Side-chain replacements in an antibody Fv against coenzyme F420:L-glutamate ligase

The starting design is an antibody Fv modelled against helical and loop residues of coenzyme F420:L-glutamate ligase from Eubacteriales. All structures and outcomes here are computed predictions, unverified by experiment. Numbering runs sequentially along each chain.

Target sequence: MEALQCITSRRTIRAFTDKIPSKDMVEQLISYASWAPSWANSQCVRYVAVTDPALKNQMADRMEKGSLKNSKMTRQAPVILVLIALPDKAGRLGDHVDPRAEGWKFFDCGGAAQTLCLAAHAMGLATVQMGNFDHKAIHELLELPHEAEVVELIGLGYPDANPNAPARLAVDELLQWR

Starting design: VH: QVQLQESGPGLVKPSETLSLTCTVSGFSVDEHALHWVRQAPGKGLEWLGVINIFEPPPYNTPFTSRLTISVDTSKNQFSLKLSSVTAADTAVYYCARLKNRALDHWGQGTLVTVSS VL: EIVLTQSPDFQSVTPKEKVTITCRASQSVNFVLHWYQQKPDQSPKLLIKHISELESGIPSRFSGSGSGTDFTLTINSLEAEDAATYYCQQSLGNPLTFGQGTKLEIK

A model of the two together, with the target as the first chain:
């Protein structure tokens, strides 16, 4: 798939077929996502892949109060990727800590997530990013290390929907020259 | 056992609103995308639109101004309203389930005639 | 809009013969092409999904093939009960579209 076509045709997909992406495909996808640039190449992003239906159902149960839609998508998606940020990497160069280091951490997570979503689309896969849920409950359920911060969940599978293109602002609303 | 059943008036006057309900059993309406397809007498199949619980429904372009598809999860039903009907809207109307990119189960269809 | 053009529109066929129906798409539909059978006064019934995957309960005399823009439904050794109208359909893009149909009648 051509890069510009991939960028303009990627959609958030909220319904997936029963087909499960192979372990090899998930690993290849993570490899592609790792090409996202990061602050001083500090690479603060980590992933946990959840494929076990029982564990996905437990995750979905903890999400019901926050978002019924995110709970249903987590239950239905064949793979859930948990996107994690490690501390004390972004916004640092040696002993120097940028005043916006916390912001750079999430900036790097956004770059990695989008790179992953574009790569998935190019591979014939589909993704949905989910941020509205009880992050602490998910962290505890998955028994993650205390230093790992759950940033978002990414539902991953083969697409079973054709959503309309979203409206986008005109270029003159996004760009000013100087 | 997956079943879909269309219901509604078989006769609608021109300029009025055609209203149909699809009752679903064997699965929940929030598990799969639900489609409306119609077939004019002696003609082929025409897709009208789809609904799921996550997104605003995409409609086929000629119907965007006249068509509303909605879902009632508590009754396990979804519905179709087509406003300002003409004789050209006379057709058999089907509801169908999408699973794994295919319309794998269809209702029996209901004939709606638009006539004075 | 992706246009699907079937050929032939109509075919009179003899039992036990091999029947071939073609579907041509106006652009690539990848694997998201399906075939349906519609008998008189009945709703459509899914036969084949994703070009070549036979739906459960469909006789093995039905098969599908093709790629890109050119697809074929084959009925090996036609049975009298196969007299129906056959439609190809794509789900790659909205609107979902159907071919115009191919009507098979028994001689």
């Amino acid at each position: 798939m051509e890069a510009l076509q991939c960028i303009t045709s990627r959609r958030t997909i909220r319904a997936f077929t029963d087909k499960i992406p192979s372990k090899d495909m998930v690993e290849q996808l993570i490899s592609y996502a790792s090409w996202a640039p990061s602050w001083a190449n500090s690479q603060c992003v980590r992933y946990v892949a959840v494929t076990d239906p029982a564990l996905k159902n437990q995750m979905a149960d903890r999400m019901e109060k926050g978002s019924l839609k995110n709970s249903k998508m987590t239950r239905q998606a064949p793979v859930i990727l948990v996107l994690i940020a490690l501390p004390d990497k972004a916004g640092r160069l040696g002993d120097h800590v940028d005043p916006r280091a916390e912001g750079w951490k999430f900036f790097d997570c956004g770059g990695a997530a989008q790179t992953l979503c574009l790569a998935a689309h190019a591979m014939g896969l589909a993704t949905v990013q989910m941020g509205n849920f009880d992050h602490k409950a998910i962290h505890e359920l998955l028994e993650l290390p205390h230093e790992a911060e759950v940033v978002e969940l990414i539902g991953l599978g083969y697409p079973d929907a054709n959503p309309n293109a979203p409206a986008r602002l005109a270029v003159d609303e996004l760009l000013q020259w100087r | 056992q997956v079943q879909l059943q269309e219901s509604g008036p078989g006769l609608v006057k021109p300029s009025e609103t055609l209203s149909l309900t699809c009752t679903v059993s064997g699965f929940s309406v929030d598990e799969h995308a639900l489609h409306w397809v119609r077939q004019a007498p002696g003609k082929g199949l025409e897709w009208l639109g789809v609904i799921n619980i996550f997104e605003p429904p995409p409609y086929n372009t000629p119907f965007t101004s006249r068509l509303t598809i909605s879902v009632d999860t508590s009754k396990n039903q979804f519905s179709l309203k087509l406003s300002s009907v003409t004789a050209a809207d006379t057709a058999v109307y089907y509801c169908a389930r999408l699973k794994n990119r295919a319309l794998d189960h269809w209702g029996q269809g209901t004939l709606v005639t638009v006539s004075s | 809009e992706i246009v699907l053009t079937q050929s032939p529109d109509f075919q009179s066929v003899t039992p036990k013969e091999k029947v071939t129906i073609t579907c041509r798409a106006s652009q690539s539909v990848n694997f998201v092409l399906h075939w349906y059978q519609q008998k008189p006064d009945q709703s459509p019934k899914l036969l084949i999904k994703h070009i070549s995957e036979l739906e459960s309960g469909i006789p093995s005399r039905f098969s599908g093939s093709g790629s890109g823009t050119d697809f074929t439904l084959t009925i090996n050794s036609l049975e009298a009960e196969d007299a129906a109208t056959y439609y190809c359909q794509q789900s790659l893009g909205n609107p979902l579209t159907f071919g115009q149909g191919t009507k098979l009648e028994i001689k």

Heavy-chain Asp30 and Ile53 meet target Lys72, while heavy-chain Phe54 rests against target Arg14, Lys69 and Met73. Heavy-chain Lys99, Asn100 and Arg101 engage the target loops around Asp18 and Asp160, and light-chain Ser91 and Asn94 hydrogen-bond to target Asn162.

What does heavy-chain Glu31→Asp do in CDR-H1? Predicted binding is stronger, and this candidate becomes the working design. Glutamate has no steady contact, whereas the shorter aspartate forms a salt bridge with target Lys72, probably by placing the same charge better. Heavy-chain Asp30, Ile53 and Pro58 also gain contacts.

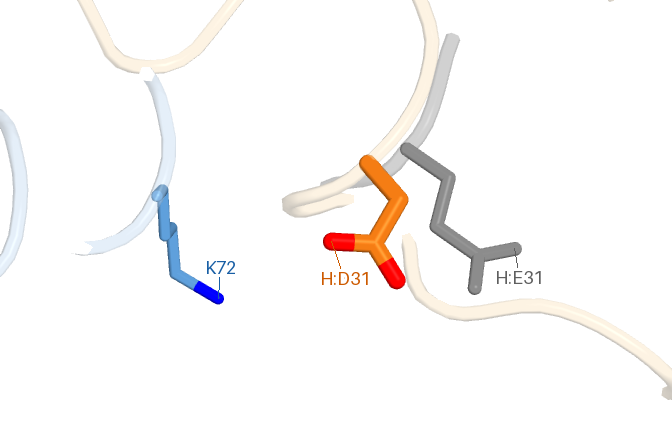
Heavy-chain Glu31→Asp beside target Lys72, with the old side chain gray, the new one orange and the target blue. Throughout, dashed lines are the polar contacts of just the one model drawn; some don't hold up in repeat predictions, and the text doesn't count them.

How does heavy-chain Arg101→Met fare in CDR-H3? Computed binding goes down, so arginine stays. Methionine keeps the backbone hydrogen bond to target Asp160 and lies against Asp160 and Ala161. Being nonpolar, it gives up arginine's salt bridge with Asp160 and its hydrogen bonds to target Pro159 and Asn162.

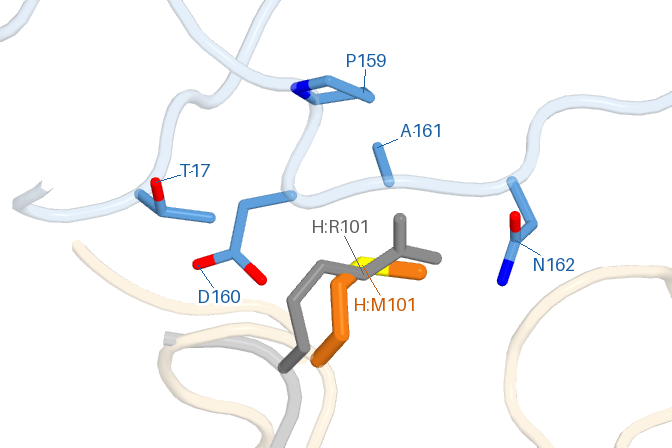
Heavy-chain Arg101→Met among target Thr17, Pro159, Asp160, Ala161 and Asn162.

What follows from heavy-chain Asp30→Glu + Phe54→Gln, in CDR-H1 and CDR-H2? Predicted affinity falls sharply, and the pair is dropped. The replacements alter a salt bridge to target Lys72 and remove the ring beside target Arg14, Lys69 and Met73. The candidate cannot be placed reliably, and neither replacement can be blamed alone.

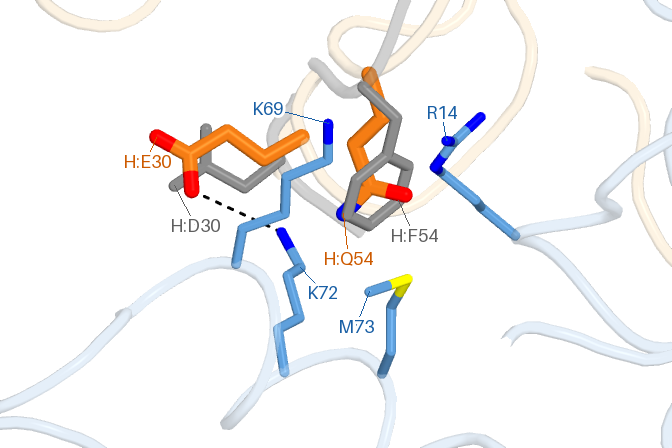
Heavy-chain Asp30→Glu + Phe54→Gln with target Arg14, Lys69, Lys72 and Met73.

What about heavy-chain Glu55→Ile in CDR-H2? The modelled interaction gets much weaker, leaving no dependable arrangement. Glutamate, which stays, forms a salt bridge with target Arg14 in the working design. A branched side chain with no polar group may suit that spot poorly.

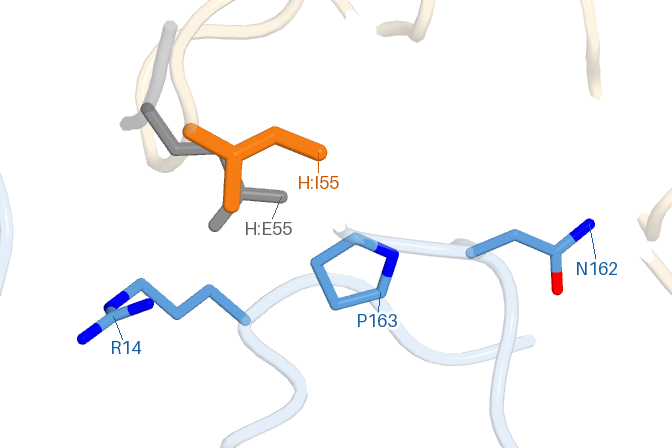
Heavy-chain Glu55→Ile, laid onto the earlier design's pose, near target Arg14, Asn162 and Pro163.

How does heavy-chain Arg101→Glu compare? It is predicted to bind far worse and is set aside. Its placement is uncertain, but it puts a negative charge where arginine pairs with target Asp160, so repulsion is a plausible cause.

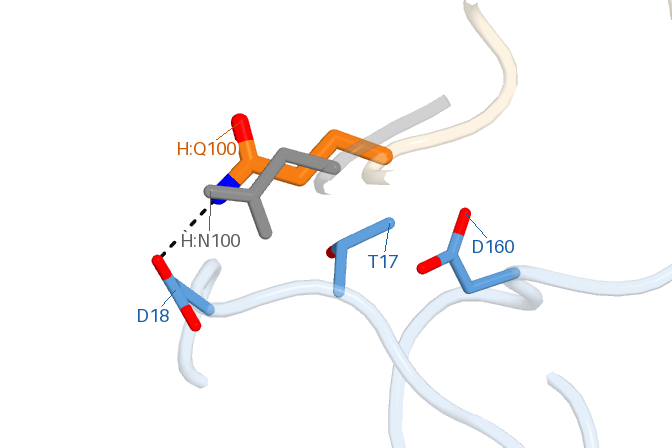
Heavy-chain Asn100→Gln with target Thr17, Asp18 and Asp160.

That candidate is taken in turn after another, also made from the working design: what happens with heavy-chain Pro57→Leu + Asn100→Gln, in CDR-H2 and CDR-H3? Computed binding goes down steeply, with no trustworthy pose, and neither is kept. Proline only grazes target Asn164, whereas asparagine hydrogen-bonds to target Asp18 and Asp160. A longer amide could spoil that fit, or losing proline could reshape its loop.

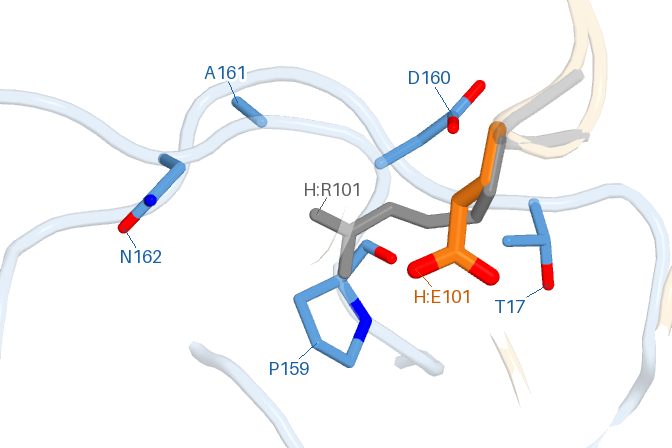
Heavy-chain Arg101→Glu among target Thr17, Pro159, Asp160, Ala161 and Asn162.

What comes of light-chain Asn94→Gln in CDR-L3? Predicted binding is much weaker, and the model settles on no clear complex. Asparagine, which is retained, hydrogen-bonds to the backbone and side chain of target Asn162. Glutamine carries the same amide one carbon farther out, suggesting that reach matters here.

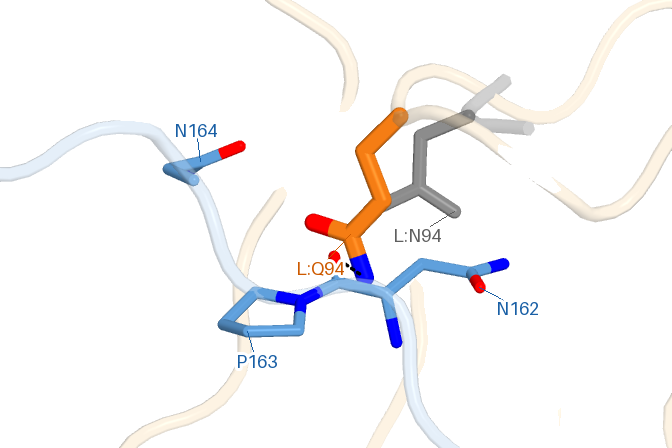
Light-chain Asn94→Gln beside target Asn162, Pro163 and Asn164.

What is the effect of heavy-chain Phe54→Glu? Predicted affinity falls, so phenylalanine remains. Glutamate gains a salt bridge with target Arg14 but loses touch with Lys69 and Met73, while heavy-chain Asp30 and Ile53 stop packing against target Lys72. The ring's broad coverage appears to outweigh the new charge pair.

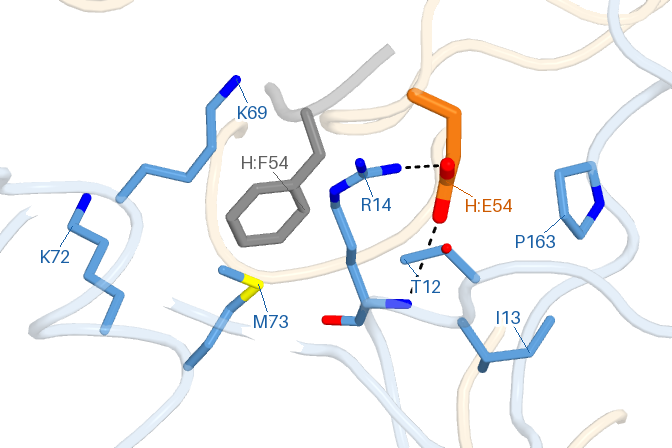
Heavy-chain Phe54→Glu amid target residues including Arg14, Lys69, Lys72 and Met73.

Where does heavy-chain Arg101→Tyr lead? The modelled interaction gets far weaker, and the candidate, which has no reliable pose, is discarded. A rigid, neutral ring probably cannot follow arginine's flexible path between target Thr17 and the Asp160 loop.

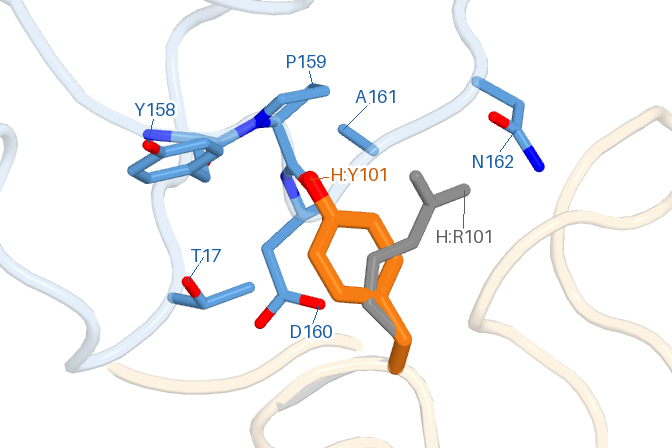
Heavy-chain Arg101→Tyr, laid onto the earlier design's pose, near target Thr17 and Tyr158 through Asn162.

How does heavy-chain Pro58→Gln + light-chain Gly93→Gln fare, in CDR-H2 and CDR-L3? Computed binding goes up, and both join the working design. Heavy-chain Gln58 preserves proline's contact with target Asn164 and adds a hydrogen bond to the backbone of target Asn162. Light-chain Gln93, like glycine, only brushes Asn162. The new bond may help, but the effects of the replacements are not separated.

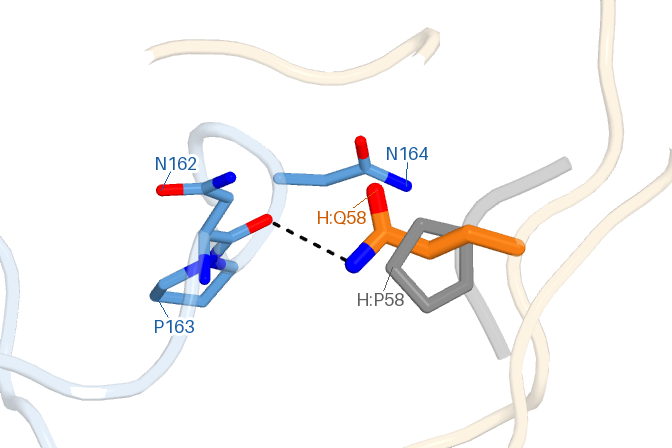
Heavy-chain Pro58→Gln beside target Asn162, Pro163 and Asn164.

What does heavy-chain Gln58→Glu do? Predicted binding is weaker, so glutamine stays. Glutamate still lies against target Asn164 and now hydrogen-bonds to it, but the bond to the backbone of target Asn162 disappears. A likely reason is that an amide can donate to a backbone carbonyl and a carboxylate cannot.

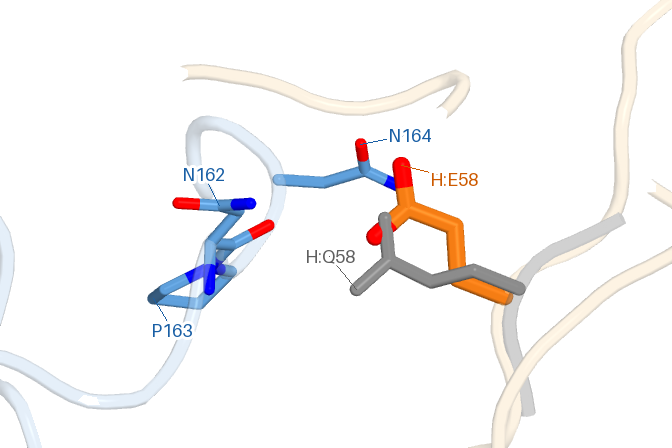
Heavy-chain Gln58→Glu beside target Asn162, Pro163 and Asn164.

What results from heavy-chain Asp31→Glu + light-chain Asn94→Gln? Predicted affinity falls a long way, no credible pose emerges, and both are dropped. By now heavy-chain Asp31 only skims target Lys72, while light-chain Asn94 remains bonded to target Asn162. The light-chain replacement is very costly alone, so it may explain much of this loss.

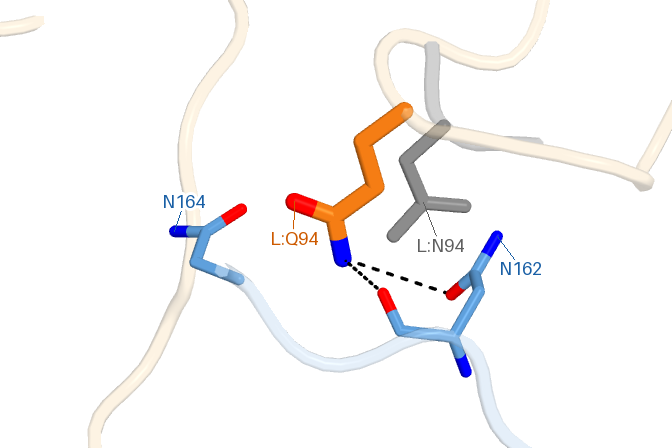
Light-chain Asn94→Gln with target Asn162 and Asn164.

What about heavy-chain Asn100→His? This candidate is predicted to bind much worse and is not kept. Asparagine fits against target Thr17 and bonds to the backbone and side chain of target Asp18. A ring may struggle to reproduce that geometry, though the pose is too uncertain to tell.

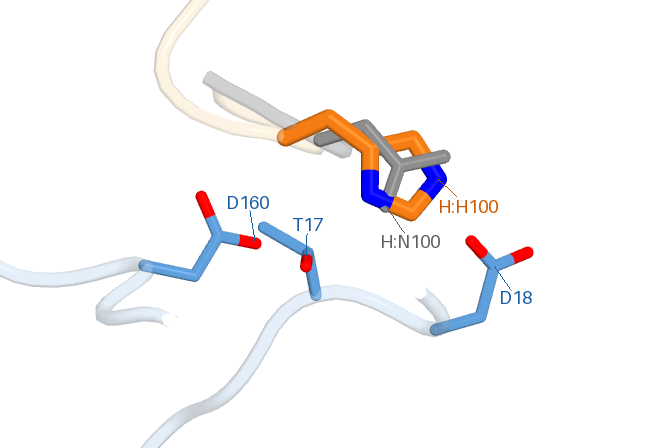
Heavy-chain Asn100→His with target Thr17, Asp18 and Asp160.

What happens with heavy-chain Leu98→Trp in CDR-H3? The modelled interaction gets stronger, and tryptophan is carried forward. Leucine scarcely reaches target Asp160, whereas tryptophan presses against it and hydrogen-bonds to its backbone and side chain. The indole's larger surface and NH donor seem to suit this acidic spot.

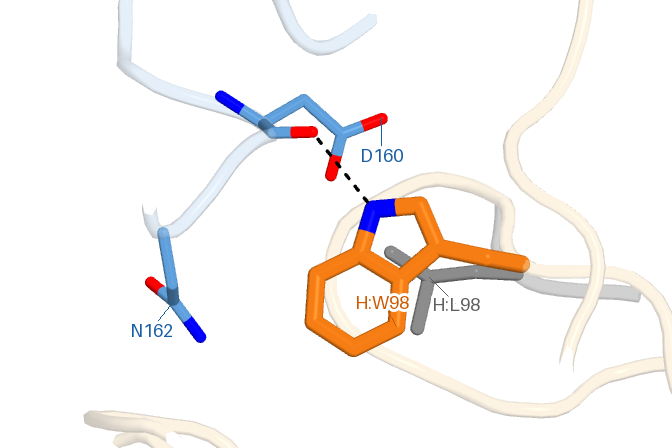
Heavy-chain Leu98→Trp beside target Asp160 and Asn162.

How does heavy-chain Asn100→Ser compare? Computed binding goes down, and asparagine stays. Serine keeps the backbone hydrogen bond to target Asp160 but loses the contacts with target Thr17 and Asp18, presumably because it is too short.

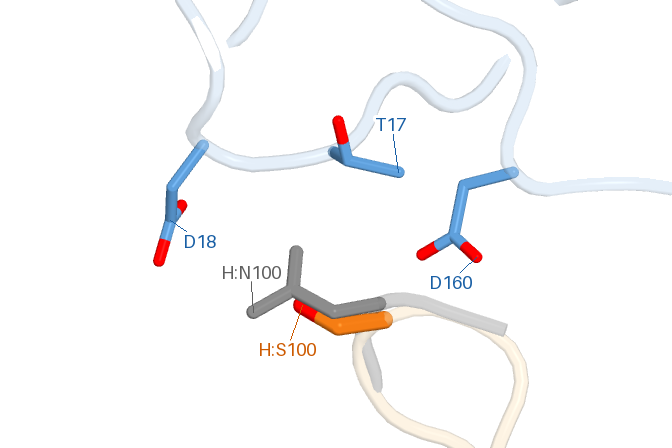
Heavy-chain Asn100→Ser with target Thr17, Asp18 and Asp160.

What follows from heavy-chain Glu55→Tyr? Predicted affinity is essentially unchanged, and the working design keeps glutamate. Tyrosine trades the salt bridge with target Arg14 for hydrogen bonds to the backbone of target Thr12 and Arg14, and nestles against Arg14, Ala161 and Pro163. Heavy-chain Gln58 also gains a bond to target Asn164. The gains apparently balance the loss.

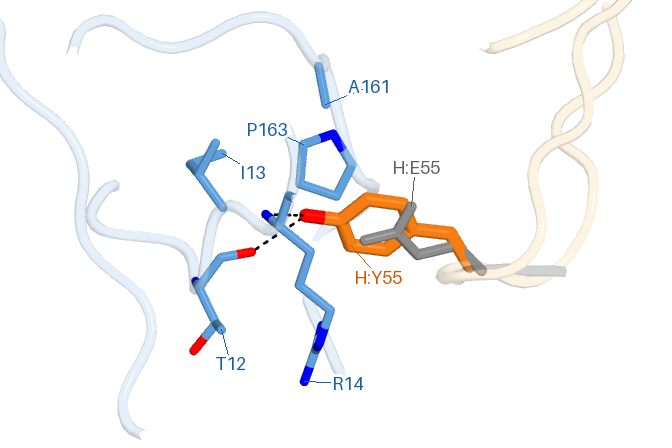
Heavy-chain Glu55→Tyr among target Thr12, Ile13, Arg14, Ala161 and Pro163.

What does heavy-chain Asn100→His do with heavy-chain Trp98 present? Predicted binding is weaker, and asparagine is retained. This time histidine has a defined position and preserves most of asparagine's contacts, but it misses the backbone of target Asp18. Heavy-chain Arg101 also loses contacts with target Thr17 and Ala161, suggesting that the ring disturbs its neighbour.

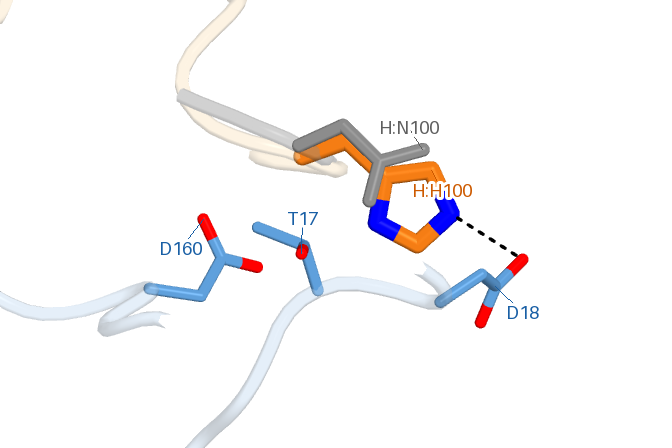
Heavy-chain Asn100→His beside target Thr17, Asp18 and Asp160.

The best design overall carries heavy-chain Glu31→Asp + Pro58→Gln + Leu98→Trp and light-chain Gly93→Gln, and is predicted to bind far better than the start, with a confidently modelled interface.

Final design: VH: QVQLQESGPGLVKPSETLSLTCTVSGFSVDDHALHWVRQAPGKGLEWLGVINIFEPPQYNTPFTSRLTISVDTSKNQFSLKLSSVTAADTAVYYCARWKNRALDHWGQGTLVTVSS VL: EIVLTQSPDFQSVTPKEKVTITCRASQSVNFVLHWYQQKPDQSPKLLIKHISELESGIPSRFSGSGSGTDFTLTINSLEAEDAATYYCQQSLQNPLTFGQGTKLEIK

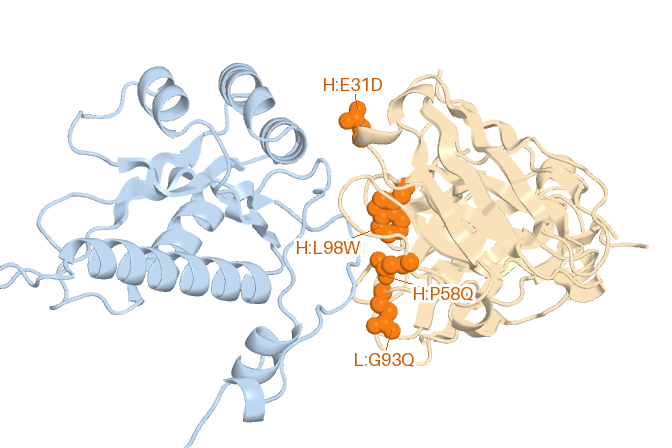
The whole final complex, with the target pale blue, the binder pale orange and side chains that differ from the start as orange spheres.

The predictions favor a closely fitted polar network on the target's loops. Heavy-chain Lys99 and Asn100 hold target Asp18, heavy-chain Trp98 and Arg101 supply bulk and hydrogen-bond donors around target Asp160, and the amides of heavy-chain Gln58 and light-chain Asn94 meet target Asn162. Toward the helical residues, they favor aspartates at heavy-chain positions 30 and 31 near target Lys72 and an aromatic ring at heavy-chain 54, with either glutamate or tyrosine at heavy-chain 55 facing target Arg14.

They disfavor acids at heavy-chain 54, 58 and 101, isoleucine at 55, and methionine or tyrosine at 101. They also disfavor resizing the asparagines at heavy-chain 100 and light-chain 94, where polarity alone does not appear to be enough.